Scientist: The target is BsmA, a biofilm peroxide resistance protein from Lonsdalea.

Target sequence: MRFLTRNALRWTRQRLAIFSCCLLLSACGLNTPEPAPPPGRQAIEITRQQSLSLDRIDTLSVIVRGSPDDADREVQRQADRRGVQYYRIVSRTESEKLNFGVWRAFAVLYRQPAVQSP

Starting minibinder: SLMQIYKNYLFTHFLVKEYEKSSGKTRKKLKKIIKKNAKITIKQFKEEAIDYMDEGPTGFAIIQNILTLKELLIIL

Predicted complex (target, then binder):
Amino acid sequence: MRFLTRNALRWTRQRLAIFSCCLLLSACGLNTPEPAPPPGRQAIEITRQQSLSLDRIDTLSVIVRGSPDDADREVQRQADRRGVQYYRIVSRTESEKLNFGVWRAFAVLYRQPAVQSP
Amino acid sequence: SLMQIYKNYLFTHFLVKEYEKSSGKTRKKLKKIIKKNAKITIKQFKEEAIDYMDEGPTGFAIIQNILTLKELLIIL
Repeated sequence: MRFLTRNALRWTRQRLAIFSCCLLLSACGLNTPEPAPPPGRQAIEITRQQSLSLDRIDTLSVIVRGSPDDADREVQRQADRRGVQYYRIVSRTESEKLNFGVWRAFAVLYRQPAVQSP
Repeated sequence: SLMQIYKNYLFTHFLVKEYEKSSGKTRKKLKKIIKKNAKITIKQFKEEAIDYMDEGPTGFAIIQNILTLKELLIIL
């Protein structure tokens, strides 16, 4: 029936429009820099967006027995021991080569830029 | 260069294959060589590749290679 076909196309166009709007909204925030929190006593875990305005100064890798949370805590502890302002965990995986319950994490360490941009 | 660091990585794994077949004095020599090469290669990856760490597949591969070498040092 021609009326059913028109209603189906209109409904499909509405779905495509809603879907397209959702995709556009999702994409807007992915690459936008975000200010990092003020520095504190401890190293602060940051997002990729927050890292865009910071200097990369070093990396950290940890291999610990326990849970993924144990790997996160060891990254925090080592970042604090180094006195860095920020860190970002970029990889966290269970070891396939060591015994079960061994976790690996890799983090990038950051600081605020030393010199103000003109 | 990153290509040279990758060649060192592959050579370290080649030596591990030879270590698995070896015994006696040869095995002890290979263990020492593998540990030395792994530590150097980890340092080279970290120093050369810091600018790639957030850059998609290349950064991910470097991270996995570092972690694999660190696991190797624990096993040996």

Every structure and binding outcome here is computed rather than measured.

Does M53->D, in the binder's second helix, improve the fit with the target?

Colleague: No, predicted binding is about the same, so the starting design remains our reference, the best so far. Methionine lies against target T59, F106 and V108, whereas aspartate only grazes target R48 and R56. Binder E55 gains salt bridges to target R48 and R88, while binder I50 loses its packing against target D58. The gains and losses may cancel.

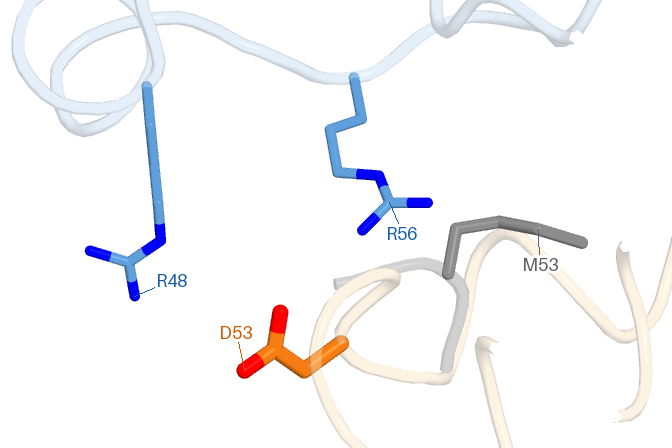
M53->D with the old binder laid onto the new pose, showing the old side chain in gray, the new one in orange and target R48 and R56 in blue. Dashes in these pictures mark polar contacts in a single prediction; the text follows the consensus of the predictions, so the two can differ.

Scientist: Is the binder worse than the reference after E71->Q, in its third helix?

Colleague: Yes, it is predicted to bind far worse. The glutamate forms a salt bridge with target R104, hydrogen-bonds to S95 and rests against K97, L98 and R104. Glutamine has a similar shape but no charge, which suggests that the salt bridge matters. This design cannot be placed reliably on the target, so its new contacts are unknown.

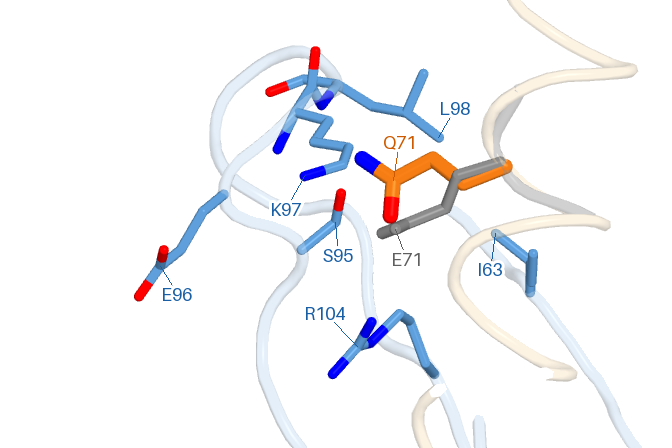
E71->Q laid onto the earlier design's pose, with target S95, K97, L98 and R104.

Scientist: Can I order Q64->M, also in the third helix, without worrying about losing binding?

Colleague: No, binding is expected to drop. The glutamine hydrogen-bonds to target S91 and R104, and methionine only brushes them. Losing those bonds is a plausible cost in this reference, since a nonpolar side chain has little to offer a hydroxyl or a guanidinium group.

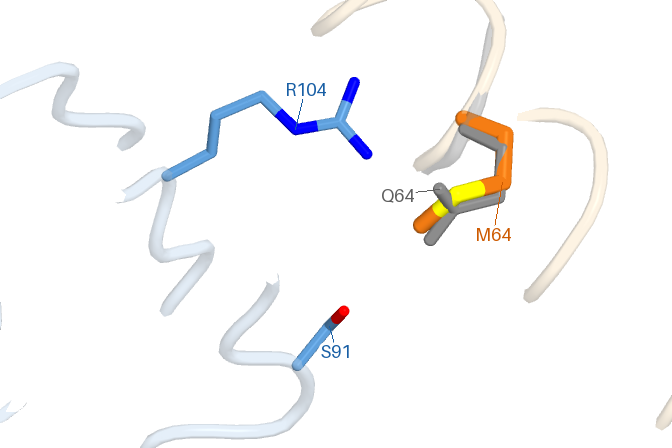
Q64->M beside target S91 and R104.

Scientist: Does E71->L make the interface more complementary?

Colleague: No, predicted binding is far worse, and no dependable bound arrangement emerges. Leucine could in principle suit target L98, but it can supply neither the hydrogen bond to S95 nor the salt bridge to R104. Hydrophobic surface alone seems a poor substitute for the carboxylate.

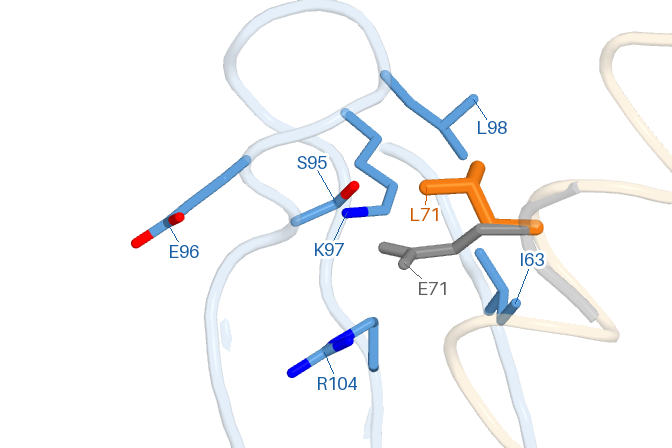
E71->L overlaid on the earlier design's pose, near target S95, K97, L98 and R104.

Scientist: Is the design with M53->A a worse binder than the reference?

Colleague: No, it is predicted to bind better, and it becomes the new reference. Alanine gives up methionine's packing against target T59, F106 and V108, leaving only light contact with R56 and V108. Meanwhile, binder E55 gains a salt bridge to target R56. A small, uncharged residue may let the neighbouring binder loop settle more comfortably beside that arginine.

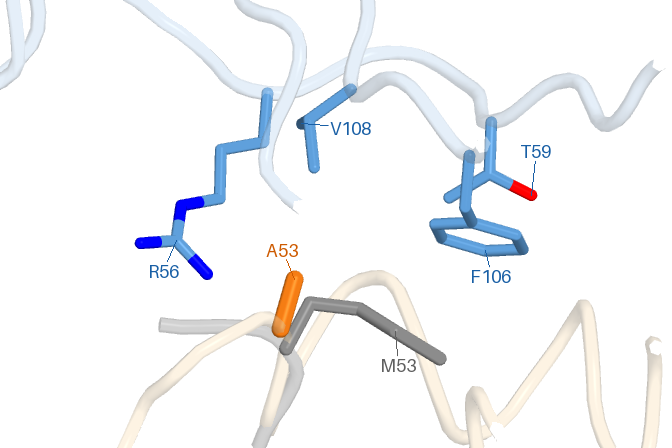
M53->A among target R56, T59, F106 and V108.

Scientist: Can I add L67->T, in the third helix, without risking binding?

Colleague: No, predicted binding falls sharply. Leucine leans on target R104, and with threonine the binder has no trustworthy placement. Threonine is shorter, more polar and branched at its beta carbon, so it may both fall short of the target's strands and sit less easily in a helix.

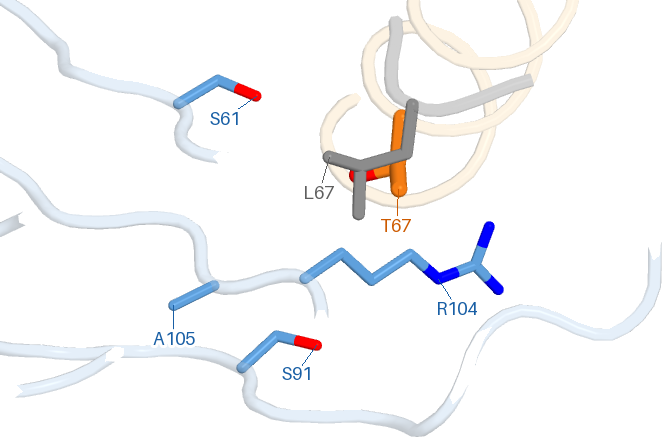
L67->T with target S61, S91, R104 and A105.

Scientist: Does K70->G, a turn further along that helix, improve the fit?

Colleague: No, modelled binding worsens. The lysine hydrogen-bonds to target S61, while glycine makes only a faint contact with target I63. Binder K46 picks up a bond to target S61 and is no longer close to the like-charged target R82, but that apparently does not compensate. Glycine may also loosen the helix.

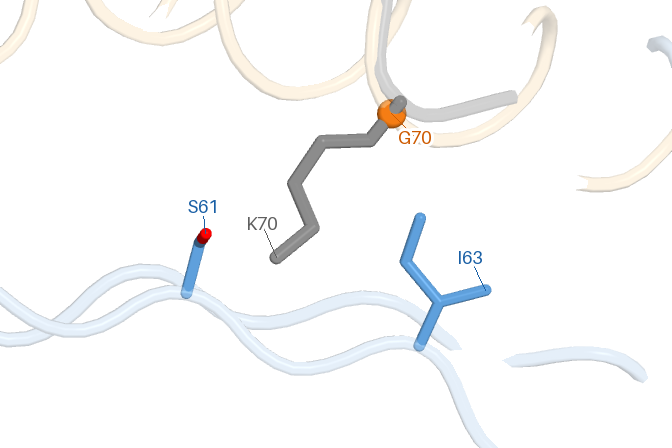
K70->G next to target S61 and I63.

Scientist: Does A53->G leave the binder worse than the reference?

Colleague: No, it is predicted to bind about the same, and alanine stays. Alanine skims target R56 and V108, and glycine skims only R56. Binder D54 and E55 lose their salt bridges to target R56, but E55 gains one to target R48, and binder I50 now rests on target I57. This region seems able to trade one set of contacts for another.

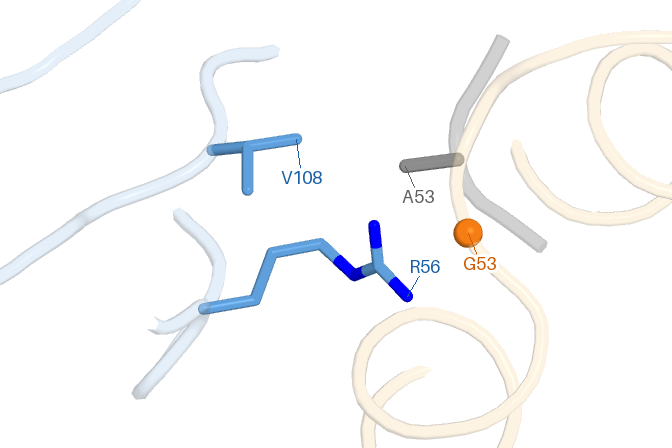
A53->G near target R56 and V108.

Scientist: Can I order L67->F without worrying about losing binding?

Colleague: Yes, binding is predicted to improve, and this design becomes the reference, carrying A53 along. Where leucine packs only against target R104, phenylalanine spreads across target S61, I63, R104, A105 and F106. Binder K70 also gains packing against target I63, although binder E71 loses its packing against R104 while keeping the salt bridge. The broad, flat ring probably covers the face of these strands more fully.

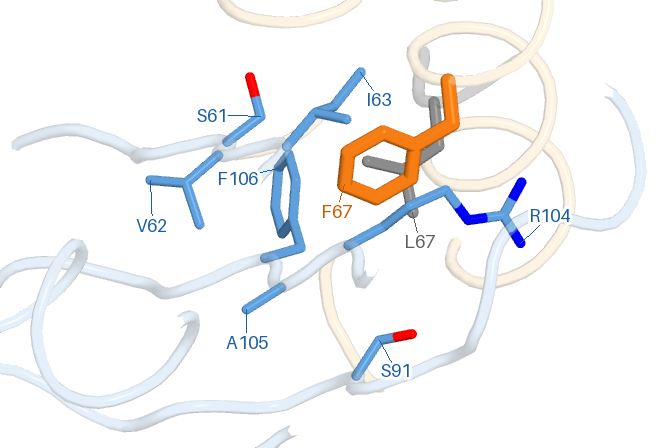
L67->F with target residues including S61, I63, R104, A105 and F106.

Scientist: Does I75->E, near the end of the third helix, improve complementarity?

Colleague: No, computed binding is essentially unchanged, so isoleucine stays. Both side chains lie against L98 in a target loop. Glutamate's methylene groups may provide enough of that contact while its charge faces the solvent.

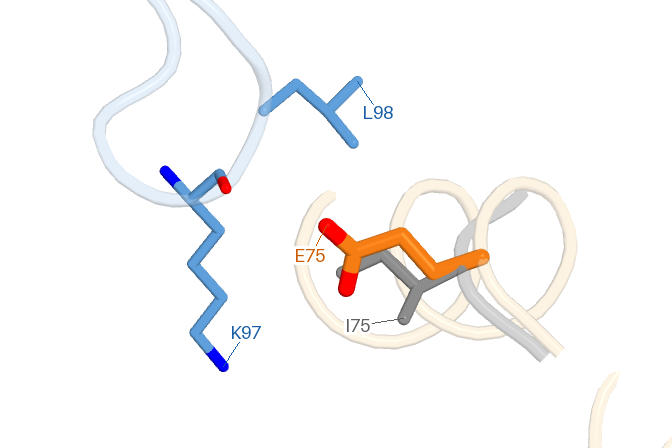
I75->E beside target K97 and L98.

Scientist: Is the binder any worse after K46->E, in the second helix?

Colleague: No, its predicted binding is about the same, and the reference keeps lysine. That lysine sits near the positive target R82, so reversing the charge could relieve repulsion. However, glutamate only brushes target T59 and S61, with no salt bridge to R82, and binder K70 loses its packing against target S61. Any relief may be small or offset.

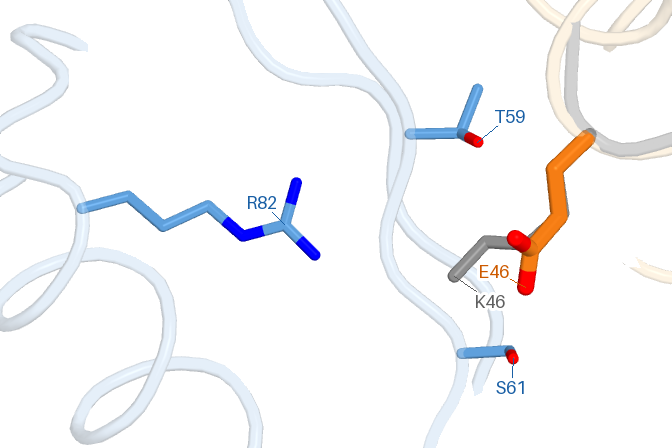
K46->E with target T59, S61 and R82.

Scientist: Can I make Q64->D and expect to keep binding?

Colleague: Yes, binding is predicted to hold steady, though the replacement is not carried forward. In the current reference, glutamine has only a glancing contact with target R104, and aspartate does likewise. The hydrogen bonds seen in the starting design are already absent, which may explain why this replacement costs less than methionine does there.

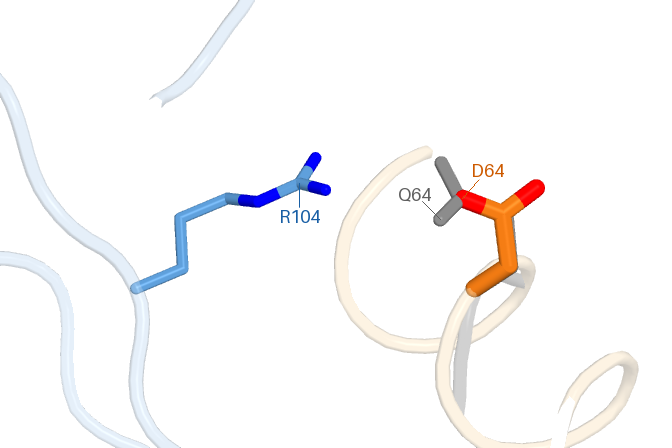
Q64->D near target R104.

Scientist: Does I75->W give a better fit against the target?

Colleague: No, predicted binding worsens. Isoleucine rests on target L98, but tryptophan finds no lasting contact with the target. Since glutamate keeps that contact and is tolerated, the likely difficulty is that the bulky ring cannot settle against the loop.

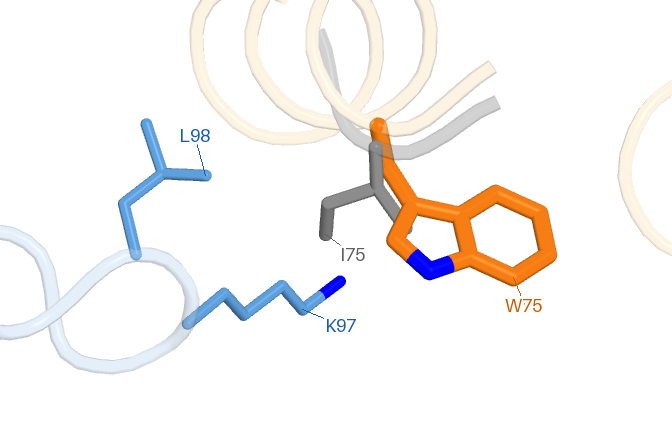
I75->W alongside target K97 and L98.

Scientist: Is the design with F67->I a worse binder than the reference?

Colleague: Yes, it is predicted to be far worse, and its position on the target is uncertain. The replacement removes the ring that covers target S61, I63, R104, A105 and F106. Isoleucine is about as hydrophobic as the original leucine, so shape is the more likely problem. Like threonine, it branches right beside the backbone.

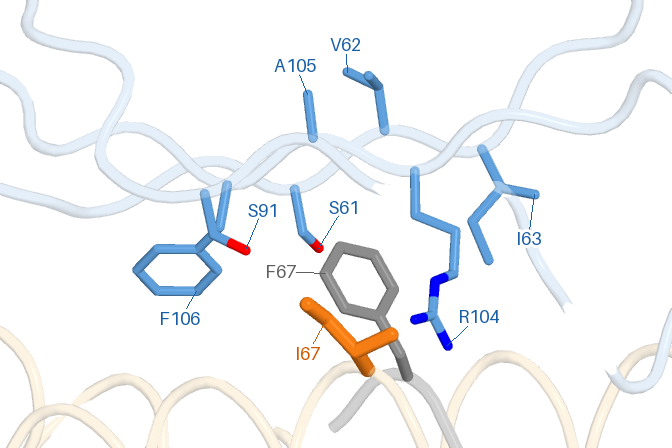
F67->I facing target S61, I63, R104, A105 and F106.

Scientist: With A53 and F67 in place, can I order E71->Q without losing binding?

Colleague: No, a large drop is predicted again. This time the contacts can be read: glutamine keeps the hydrogen bond to target S95 and the packing against L98. It loses the packing against target K97, and the salt bridge to R104 becomes a hydrogen bond. Binder K70 even gains a bond to the backbone of target S61. With so much preserved, the missing negative charge is the likeliest cause.

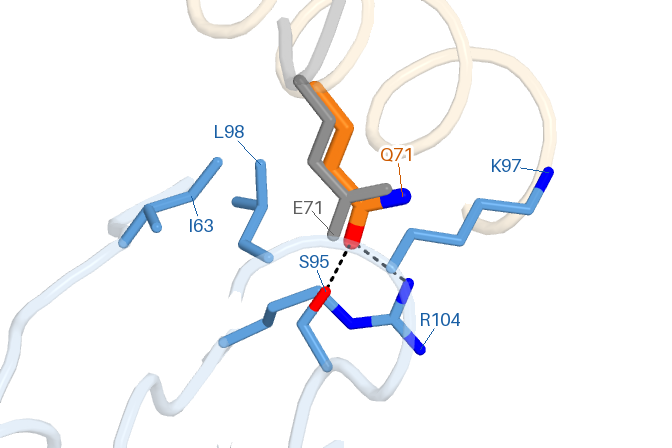
E71->Q among target I63, S95, K97, L98 and R104.

Scientist: Does Y52->R, in the second helix, improve the interface?

Colleague: Predicted binding does improve, and this design becomes the reference. Neither tyrosine nor arginine makes a steady contact with the target, so the contacts do not explain the gain. An effect on the binder's own helix or surface charge is possible, but that is conjecture.

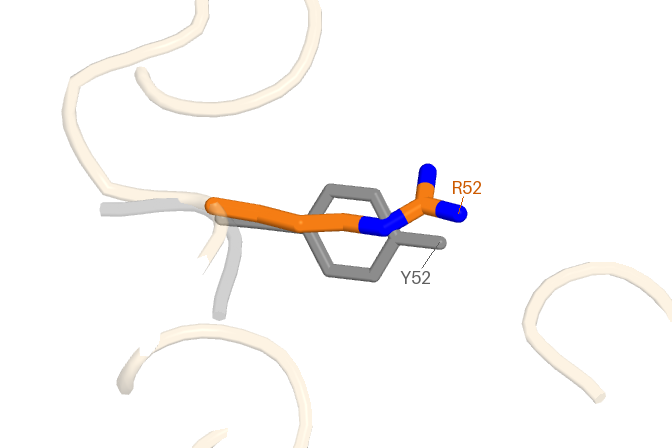
Y52->R on the binder, with no target residue close enough to be drawn.

Scientist: Is the binder worse than this reference after F67->V?

Colleague: Yes, modelled binding is far worse, with no reliable pose to inspect. Valine is probably too short to replace the ring's contacts with target S61, I63 and R104 through F106. It also shares the beta branching of threonine and isoleucine, which strengthens the inference that this shape is unsuitable here.

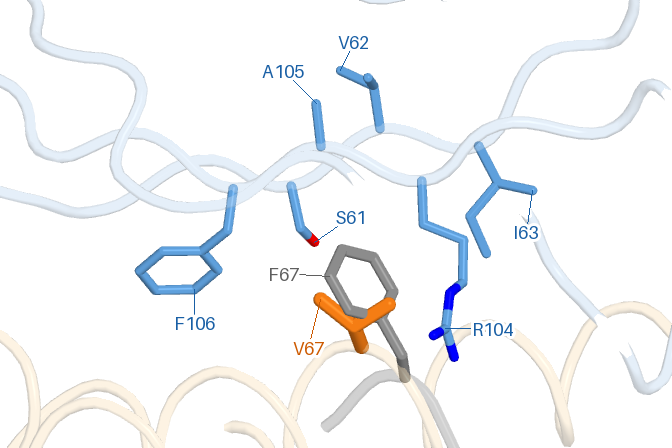
F67->V opposite target S61, I63, R104, A105 and F106.

Scientist: Can I order Q64->W without giving up binding?

Colleague: Yes, binding is expected to stay about level, and the reference keeps glutamine. Here glutamine hydrogen-bonds to target R104, while tryptophan merely grazes it. That bond alone seems to contribute little, and the large ring finds no substantial packing in exchange.

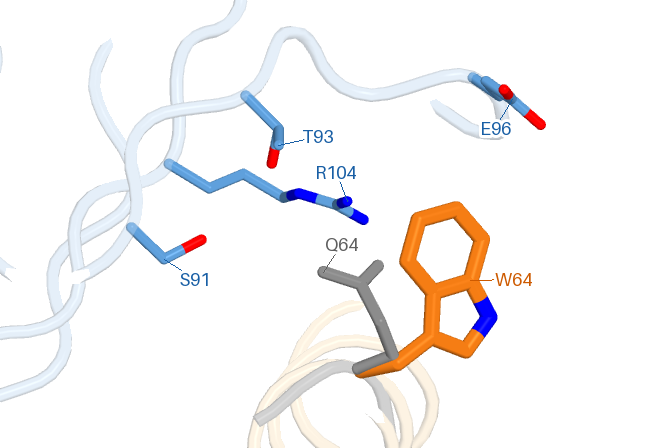
Q64->W with target S91, T93, E96 and R104.

Scientist: Which design is best overall?

Colleague: The one carrying Y52->R + M53->A + L67->F. It is predicted to bind far better than the start, and its interface is modelled with confidence.

Final sequence: SLMQIYKNYLFTHFLVKEYEKSSGKTRKKLKKIIKKNAKITIKQFKEEAIDRADEGPTGFAIIQNIFTLKELLIIL

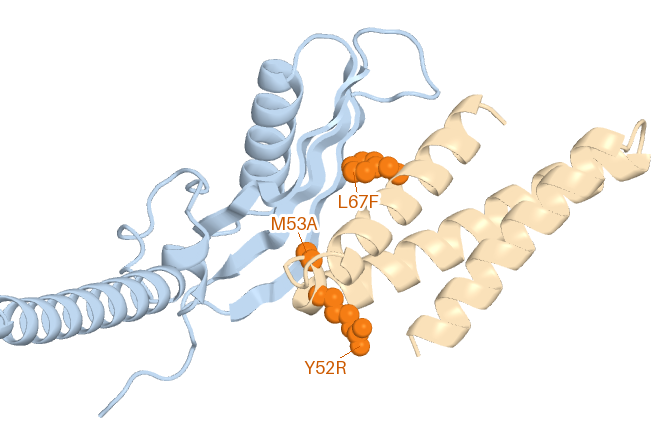
The whole final complex, with the target in pale blue, the binder in pale orange and the side chains that differ from the start as orange spheres.

Scientist: So what does this target want from a binder?

Colleague: The predictions favor a helix laid across the target's strands and anchored at binder positions 67 and 71. Position 67 does best with phenylalanine, whose ring spans target S61, I63 and R104 through F106. Position 71 favors glutamate, which pairs with target R104 and hydrogen-bonds to S95. Binder K70 supports them by bonding to target S61.

Around those anchors, binder A49, I63 and I66 cover target F106, binder I74 and I75 meet target L98, and binder D54 forms salt bridges with target R56 and R88. Apart from I75, those positions are untested, so their roles rest on the modelled contacts alone. The predictions also favor a small, uncharged residue at binder position 53 and, for unclear reasons, arginine at 52.

On the binder, they argue against beta-branched residues at 67, neutral replacements at 71, glycine at 70 and tryptophan at 75. Positions 46 and 75 accept glutamate without gain, and 64 accepts aspartate or tryptophan in the later references, although methionine there weakens predicted binding in the starting design. Above all, the predictions favor keeping a flat ring against the strands and a negative charge beside target R104.